Biochemist: This site asks a binder to cover exposed leucines and valines on helices and strands while accommodating nearby aspartates and an arginine. It belongs to a polymerase nucleotidyl transferase domain-containing protein from Clostridia.

The target sequence is MAGTTAQERLTSVLRDFKRGVEEIYGHRLKRIVLYGSHARGDAREDSDVDILLILGDPVNSADERAKLSELILELCLEHDVVLSVLPIGESTYATGKQPFLRNVRREGVVVA

The starting minibinder, our first parent sequence, is PSEKERLIAFLAEELDKRRPKGGSRRILRVMREEIDIIQEIDPDDPDLEEYKEVVEEYMERHP

Co-folded model of the target and the binder:
Amino acid sequence: MAGTTAQERLTSVLRDFKRGVEEIYGHRLKRIVLYGSHARGDAREDSDVDILLILGDPVNSADERAKLSELILELCLEHDVVLSVLPIGESTYATGKQPFLRNVRREGVVVA
Amino acid sequence: PSEKERLIAFLAEELDKRRPKGGSRRILRVMREEIDIIQEIDPDDPDLEEYKEVVEEYMERHP
């Protein structure tokens, strides 16, 4: 596709992802946070798109991954990206002290 | 082979068709990184050990 850039691919995949999870989750969707190299601004052409998906409690992460698998597969193929999505409960995100969660709260970019 | 292993293999194969090099290895490395994060933030996840085994076995067969 002529003219498509890494930034245009990022914007497109995030838009489609947001639409998909809004349809799946409705009011349970609390926040979408981009982290990793794209959030830091040092992404390369082949960098993964890393997303923390924050959902209303209670959250069983394995069940949420199962719900998301088809959407993730479709977006990876459609946009030619590697997409990493980690679902997490709102309370764990807000209060978790793990280094990963502190990094995301510090460096992450709220997409929705 | 578990359903998770089949889905990982399918995605890896499809991306390799579209990207001549590196797609499947990157997917599997991302999944290993996800497992490490899940271990840190939700170590009681009931799928964690099975997921680790599936990803590790796939990586061994597809270096």

Structural biologist: Every structure and outcome here is computed, and none rests on binding measurements.

Biochemist: How would you characterise the impact of F10L, I37V and I38V on the bound state?

Structural biologist: Phe10, in the binder's first helix, touches target Leu73. In its second, Ile37 and Ile38 meet target Leu86, with Ile37 also reaching Phe100. The bound state is predicted to be destabilised. No reliable pose emerges, perhaps because smaller side chains cover less hydrophobic surface.

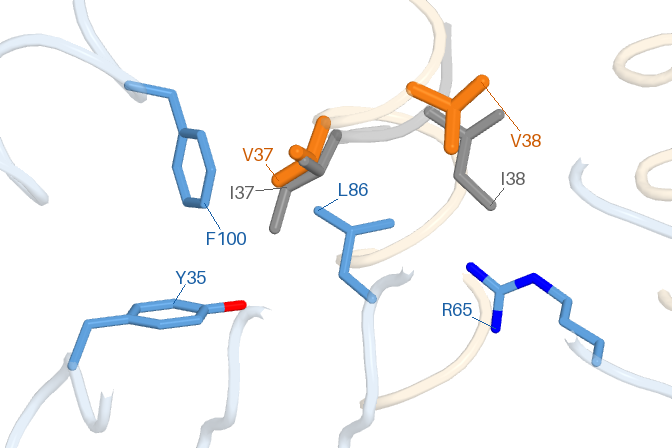
I37V and I38V near target Leu86 and Phe100, with old side chains gray, new ones orange and target residues blue. Each close-up shows one of several predicted models, with close polar atoms joined by dashes; some don't hold up in repeat predictions, and the text doesn't count them.

Biochemist: Which direction does binding move with E34Q and E40H?

Structural biologist: In the second helix, Glu34 hydrogen-bonds to target Ser84, and Glu40 to the backbone of target Phe100. Predicted binding moves sharply downward. The placement becomes uncertain; both bonds may favor a carboxylate.

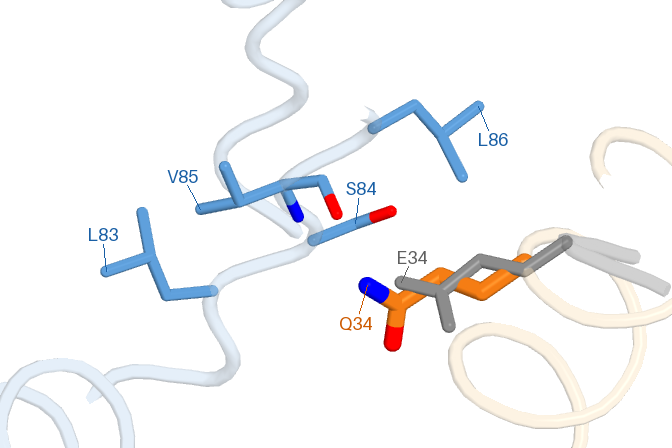
E34Q, laid onto the parent's pose, near target Ser84 and Leu86.

Biochemist: Would L11Y, L15W and E40M likely compromise the binder's hold?

Structural biologist: Both first-helix leucines touch target Leu77, Leu11 also meets Leu73, and Glu40 lies against target Gln98. Yes, the predicted hold weakens. Without a dependable pose, I can't separate aromatic crowding from losing Glu40's hydrogen bond.

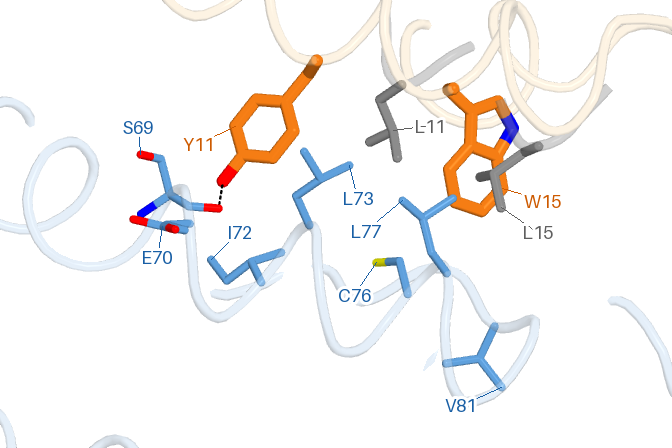
L11Y and L15W near target Leu73 and Leu77.

Biochemist: What do R26N, E40L and D47E do to the bound state?

Structural biologist: Second-helix Arg26 pairs with target Asp48 and bonds to the Asp46 backbone. Glu40 meets target Gln98, and third-helix Asp47 touches target Ala62. The modelled complex is destabilised. Its geometry is unresolved, but asparagine lacks arginine's reach and charge.

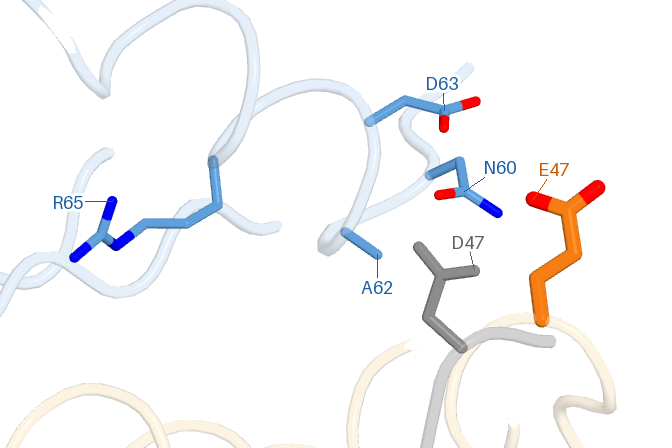
D47E near target Ala62 and Asp63.

Biochemist: Where does binding go with R19W, E34Y and E40L?

Structural biologist: Loop residue Arg19 forms a salt bridge with target Asp80, while the glutamates bond to target Ser84 and Phe100. Steeply downward, by prediction. No convincing pose remains, plausibly because these polar anchors disappear together.

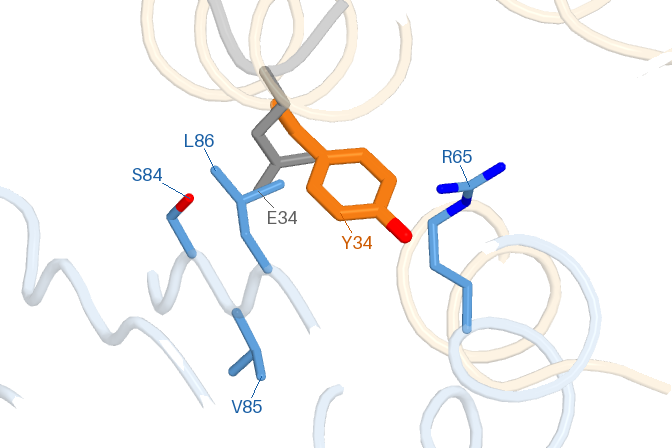
E34Y, laid onto the parent's pose, near target Ser84 and Leu86.

Biochemist: Would V30L and E40H compromise the hold?

Structural biologist: Second-helix Val30 rests on target Asp48, Val82 and Ser84, and Glu40 on Gln98. Yes, severely, in the prediction. The docking is unclear. Every mutant replacing Glu40 has fared worse, although each carries other mutations.

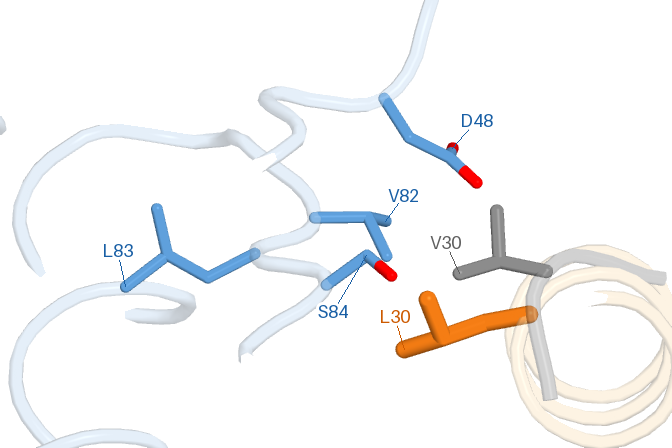
V30L near target Val82 and Ser84.

Biochemist: How do L11R, V30A and M59L affect the bound state?

Structural biologist: Leu11 covers target Leu73 and Leu77, Val30 sits against the target's strands, and third-helix Met59 has no steady contact. The computed bound state is essentially unaltered, so the parent sequence stays. Arg11 meets target Ile72 and Leu73, probably through its aliphatic stem. Ala30 only grazes the target, but a new salt bridge from binder Lys4 to target Asp63 may compensate.

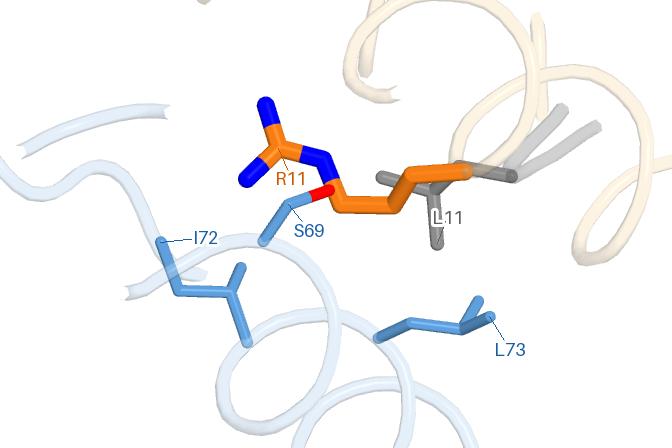
L11R near target Ile72 and Leu73, with the old binder laid onto the new pose.

Biochemist: Which way does binding move with L15Y, R26H and D47K?

Structural biologist: These residues contact target Leu77, Asp48 and Ala62, respectively. Predicted binding moves downward. The pose is unreliable; a shorter, mostly neutral histidine may be unable to keep the salt bridge.

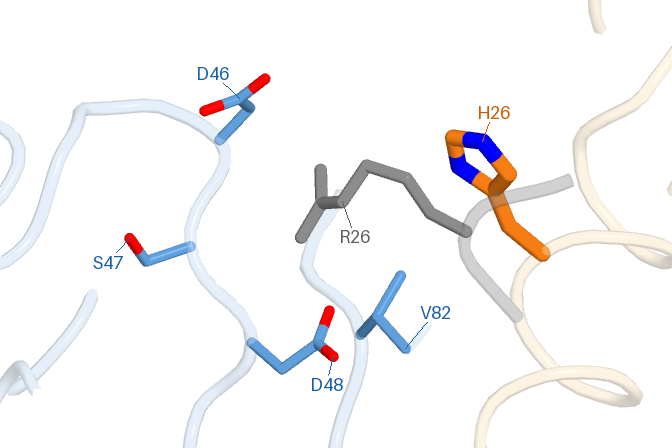
R26H near target Asp46 and Asp48.

Biochemist: Would L11Q, R26L and E34F loosen the hold?

Structural biologist: Leu11 lies on the target's leucines, while Arg26 and Glu34 engage target Asp48 and Ser84. Yes, the expected hold is far weaker. Nothing docks convincingly, perhaps because a polar group faces hydrophobic surface while hydrophobic groups face polar partners.

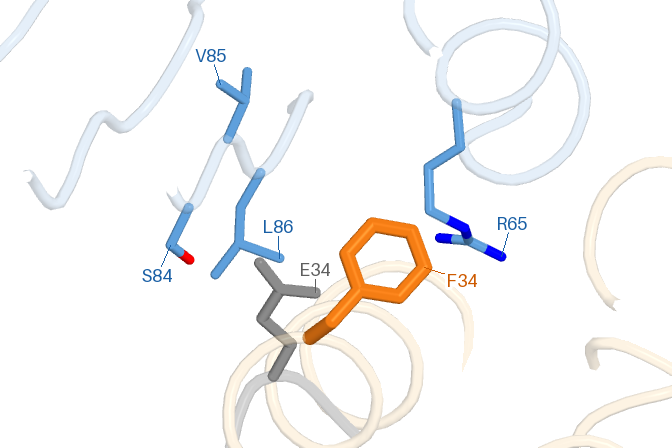
E34F, laid onto the parent's pose, near target Ser84 and Leu86.

Biochemist: What is the impact of D45E and D47Q on the bound state?

Structural biologist: Loop residue Asp45 pairs with target Arg65, and Asp47 touches target Ala62. Predicted stability is about the same, and neither mutation is kept. Glu45 trades the salt bridge for hydrogen bonds to target Ser61 and the Ala62 backbone, apparently an even exchange. Gln47 makes no lasting contact.

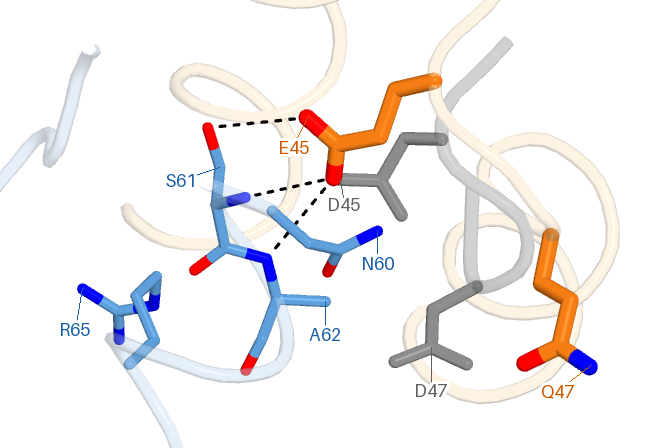
D45E and D47Q near target Ser61, Ala62 and Arg65.

Biochemist: Which direction does binding take with L11V and R18V?

Structural biologist: Both residues reach target Leu77 from the first helix. Downward, in the model. There is no trustworthy pose; valine is short and a poor helix former, and either could matter.

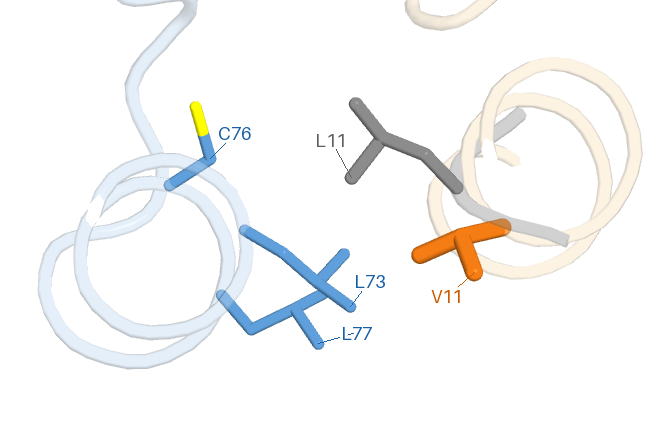
L11V, laid onto the parent's pose, near target Leu73 and Leu77.

Biochemist: Would R26A and V30Y compromise the hold?

Structural biologist: Both residues contact target Asp48 and Val82. Yes, the predicted loss is large. The arrangement is uncertain, but alanine cannot form the salt bridge, and tyrosine may crowd the strands.

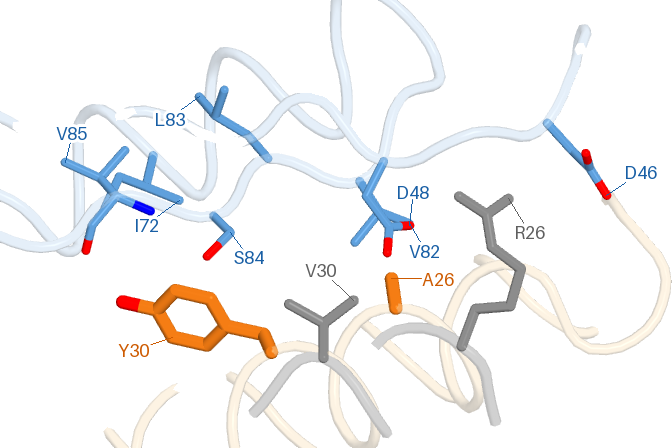
R26A and V30Y, laid onto the parent's pose, near target Asp48 and Val82.

Biochemist: How would you characterise the bound state with L11H and D47G?

Structural biologist: Leu11 touches target Leu73 and Leu77, and Asp47 touches Ala62. It is predicted to be stabilised, and this mutant becomes the parent sequence. His11 lies against target Ile72 and Leu73, Gly47 skims the surface, and binder Lys4 pairs with target Asp63. The ring may fit well, or removing an acid near Asp63 may help, though D47Q with D45E brought no gain.

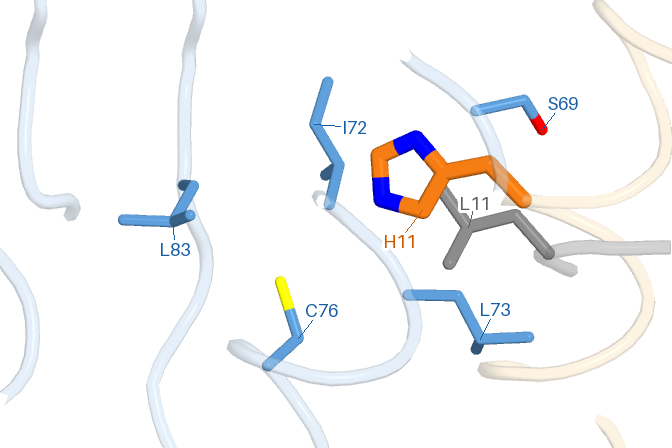
L11H near target Ile72 and Leu73, with the old binder laid onto the new pose.

Biochemist: Where does binding move with L15V, K21R and V30A?

Structural biologist: Leu15 now covers target Leu73 and Leu77, loop residue Lys21 has no regular partner, and Val30 touches target Ser84. Far downward, by prediction. No clear pose survives. V30A was tolerated in another combination, so I suspect lost packing at position 15.

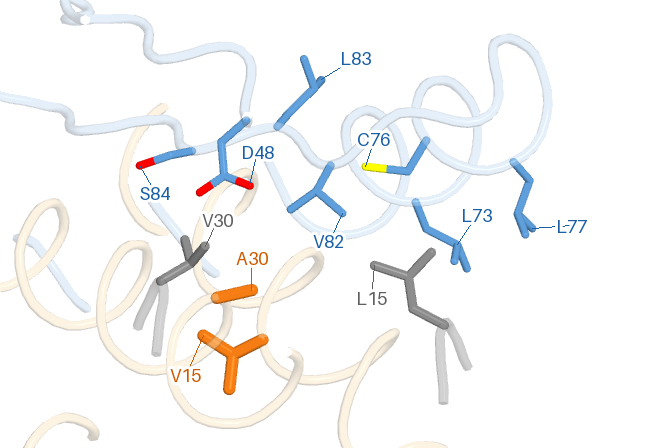
L15V and V30A, laid onto the parent's pose, near target Leu77 and Ser84.

Biochemist: Would K4R and G47P weaken the hold?

Structural biologist: First-helix Lys4 pairs with target Asp63, and Gly47 brushes target Asn60, Ser61 and Ala62. Yes, the modelled hold weakens greatly. Arg4 keeps the salt bridge and Pro47 hardly touches the target, but binder Leu7 and Ile8 lose contacts. Proline's rigidity may shift how the helices sit.

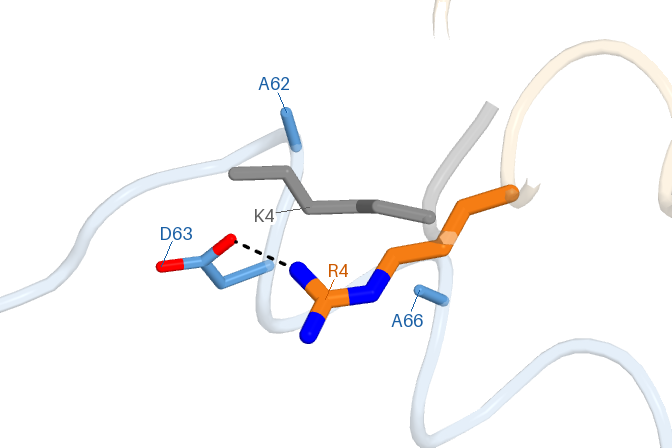
K4R near target Asp63.

Biochemist: What happens to the bound state with I41Y and G47Y?

Structural biologist: Ile41, ending the second helix, nestles among target Ile88, Gln98, Phe100 and Leu101, while Gly47 skims Ala62. The computed complex is strongly destabilised. Tyr41 bonds to the target's Pro87 backbone but loses Phe100, and Tyr47 meets target Ala62 and Arg65. Their bulk may displace the first helix, which sheds contacts.

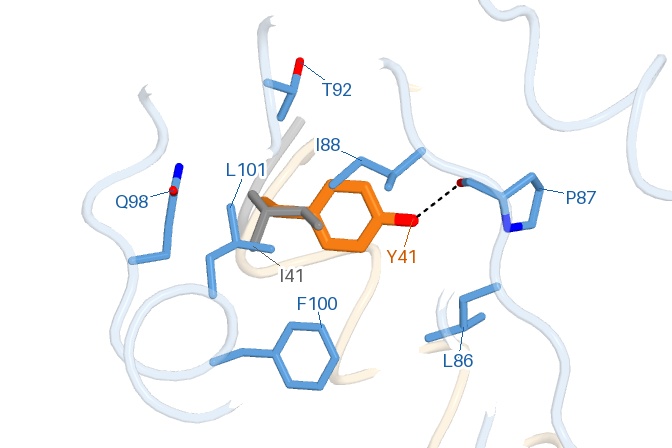
I41Y near target Pro87, Phe100 and Leu101.

Biochemist: Which direction does binding move with L15W, G47N and Y51E?

Structural biologist: Leu15 covers the target's leucines, Gly47 grazes Ala62, and third-helix Tyr51 leans on target Arg65. Predicted binding moves downward. Trp15 additionally reaches target Cys76, Asn47 has no steady partner, and Glu51 pairs with Arg65. Losing binder Lys4's salt bridge may outweigh those gains.

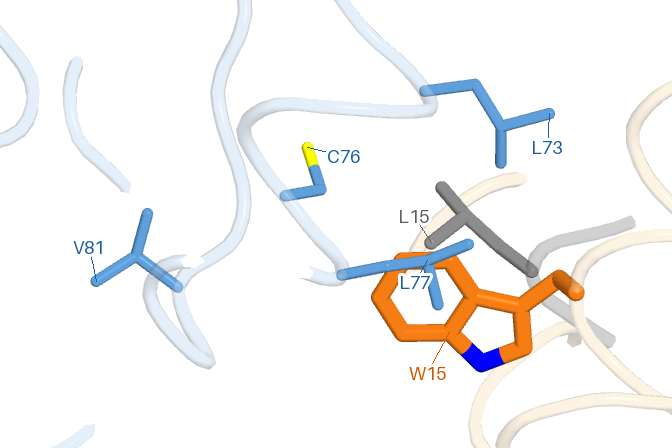
L15W near target Leu73, Cys76 and Leu77.

Biochemist: Would H11F, I27H and I38L likely compromise the hold?

Structural biologist: His11 touches target Ile72 and Leu73; in the second helix, Ile27 meets target Val82 and Ile38 meets Leu86. Unlikely; the predicted hold tightens greatly, and this becomes the parent sequence. Phe11 and Leu38 keep those partners, while His27 adds target Cys76. A nonpolar ring plausibly suits Ile72 and Leu73, but no mutant separates the three contributions.

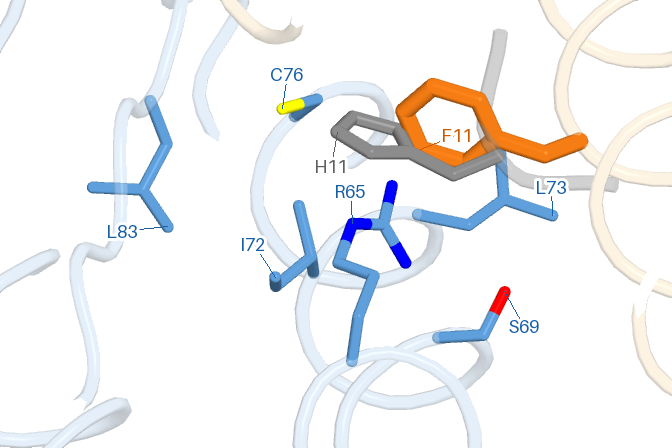
H11F near target Ile72 and Leu73.

Biochemist: Which design is best overall?

Structural biologist: That one, with L11F, I27H, I38L and D47G relative to the start. It is predicted to bind far better, with a confidently modelled interface.

Its sequence is PSEKERLIAFFAEELDKRRPKGGSRRHLRVMREEIDILQEIDPDDPGLEEYKEVVEEYMERHP

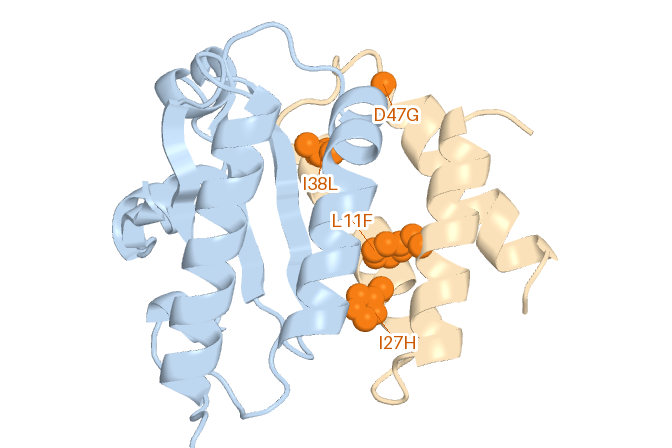
The final complex, with the target pale blue, the binder pale orange and side chains that differ from the start as orange spheres.

Biochemist: What does this target want from a binder?

Structural biologist: The predictions favor hydrophobic coverage of two patches. Binder Phe10, Phe11 and Leu15 cover the target's Ile72, Leu73 and Leu77, while binder Ile37, Leu38 and Ile41 cover Leu86, Phe100 and Leu101. Between them, His27 meets target Cys76 and Val82, and a compact Val30 fits against Ser84.

Around these, they favor positive side chains at binder positions 4, 19 and 26, facing target Asp63, Asp80 and Asp48. Glutamates are favored at 34 and 40, beside target Ser84 and Gln98, and glycine at 47.

They argue against stripping those charges, shortening the hydrophobic side chains, putting tyrosine at 30 or 41, or putting proline at 47. Because the mutations always come in groups, each preference remains an inference.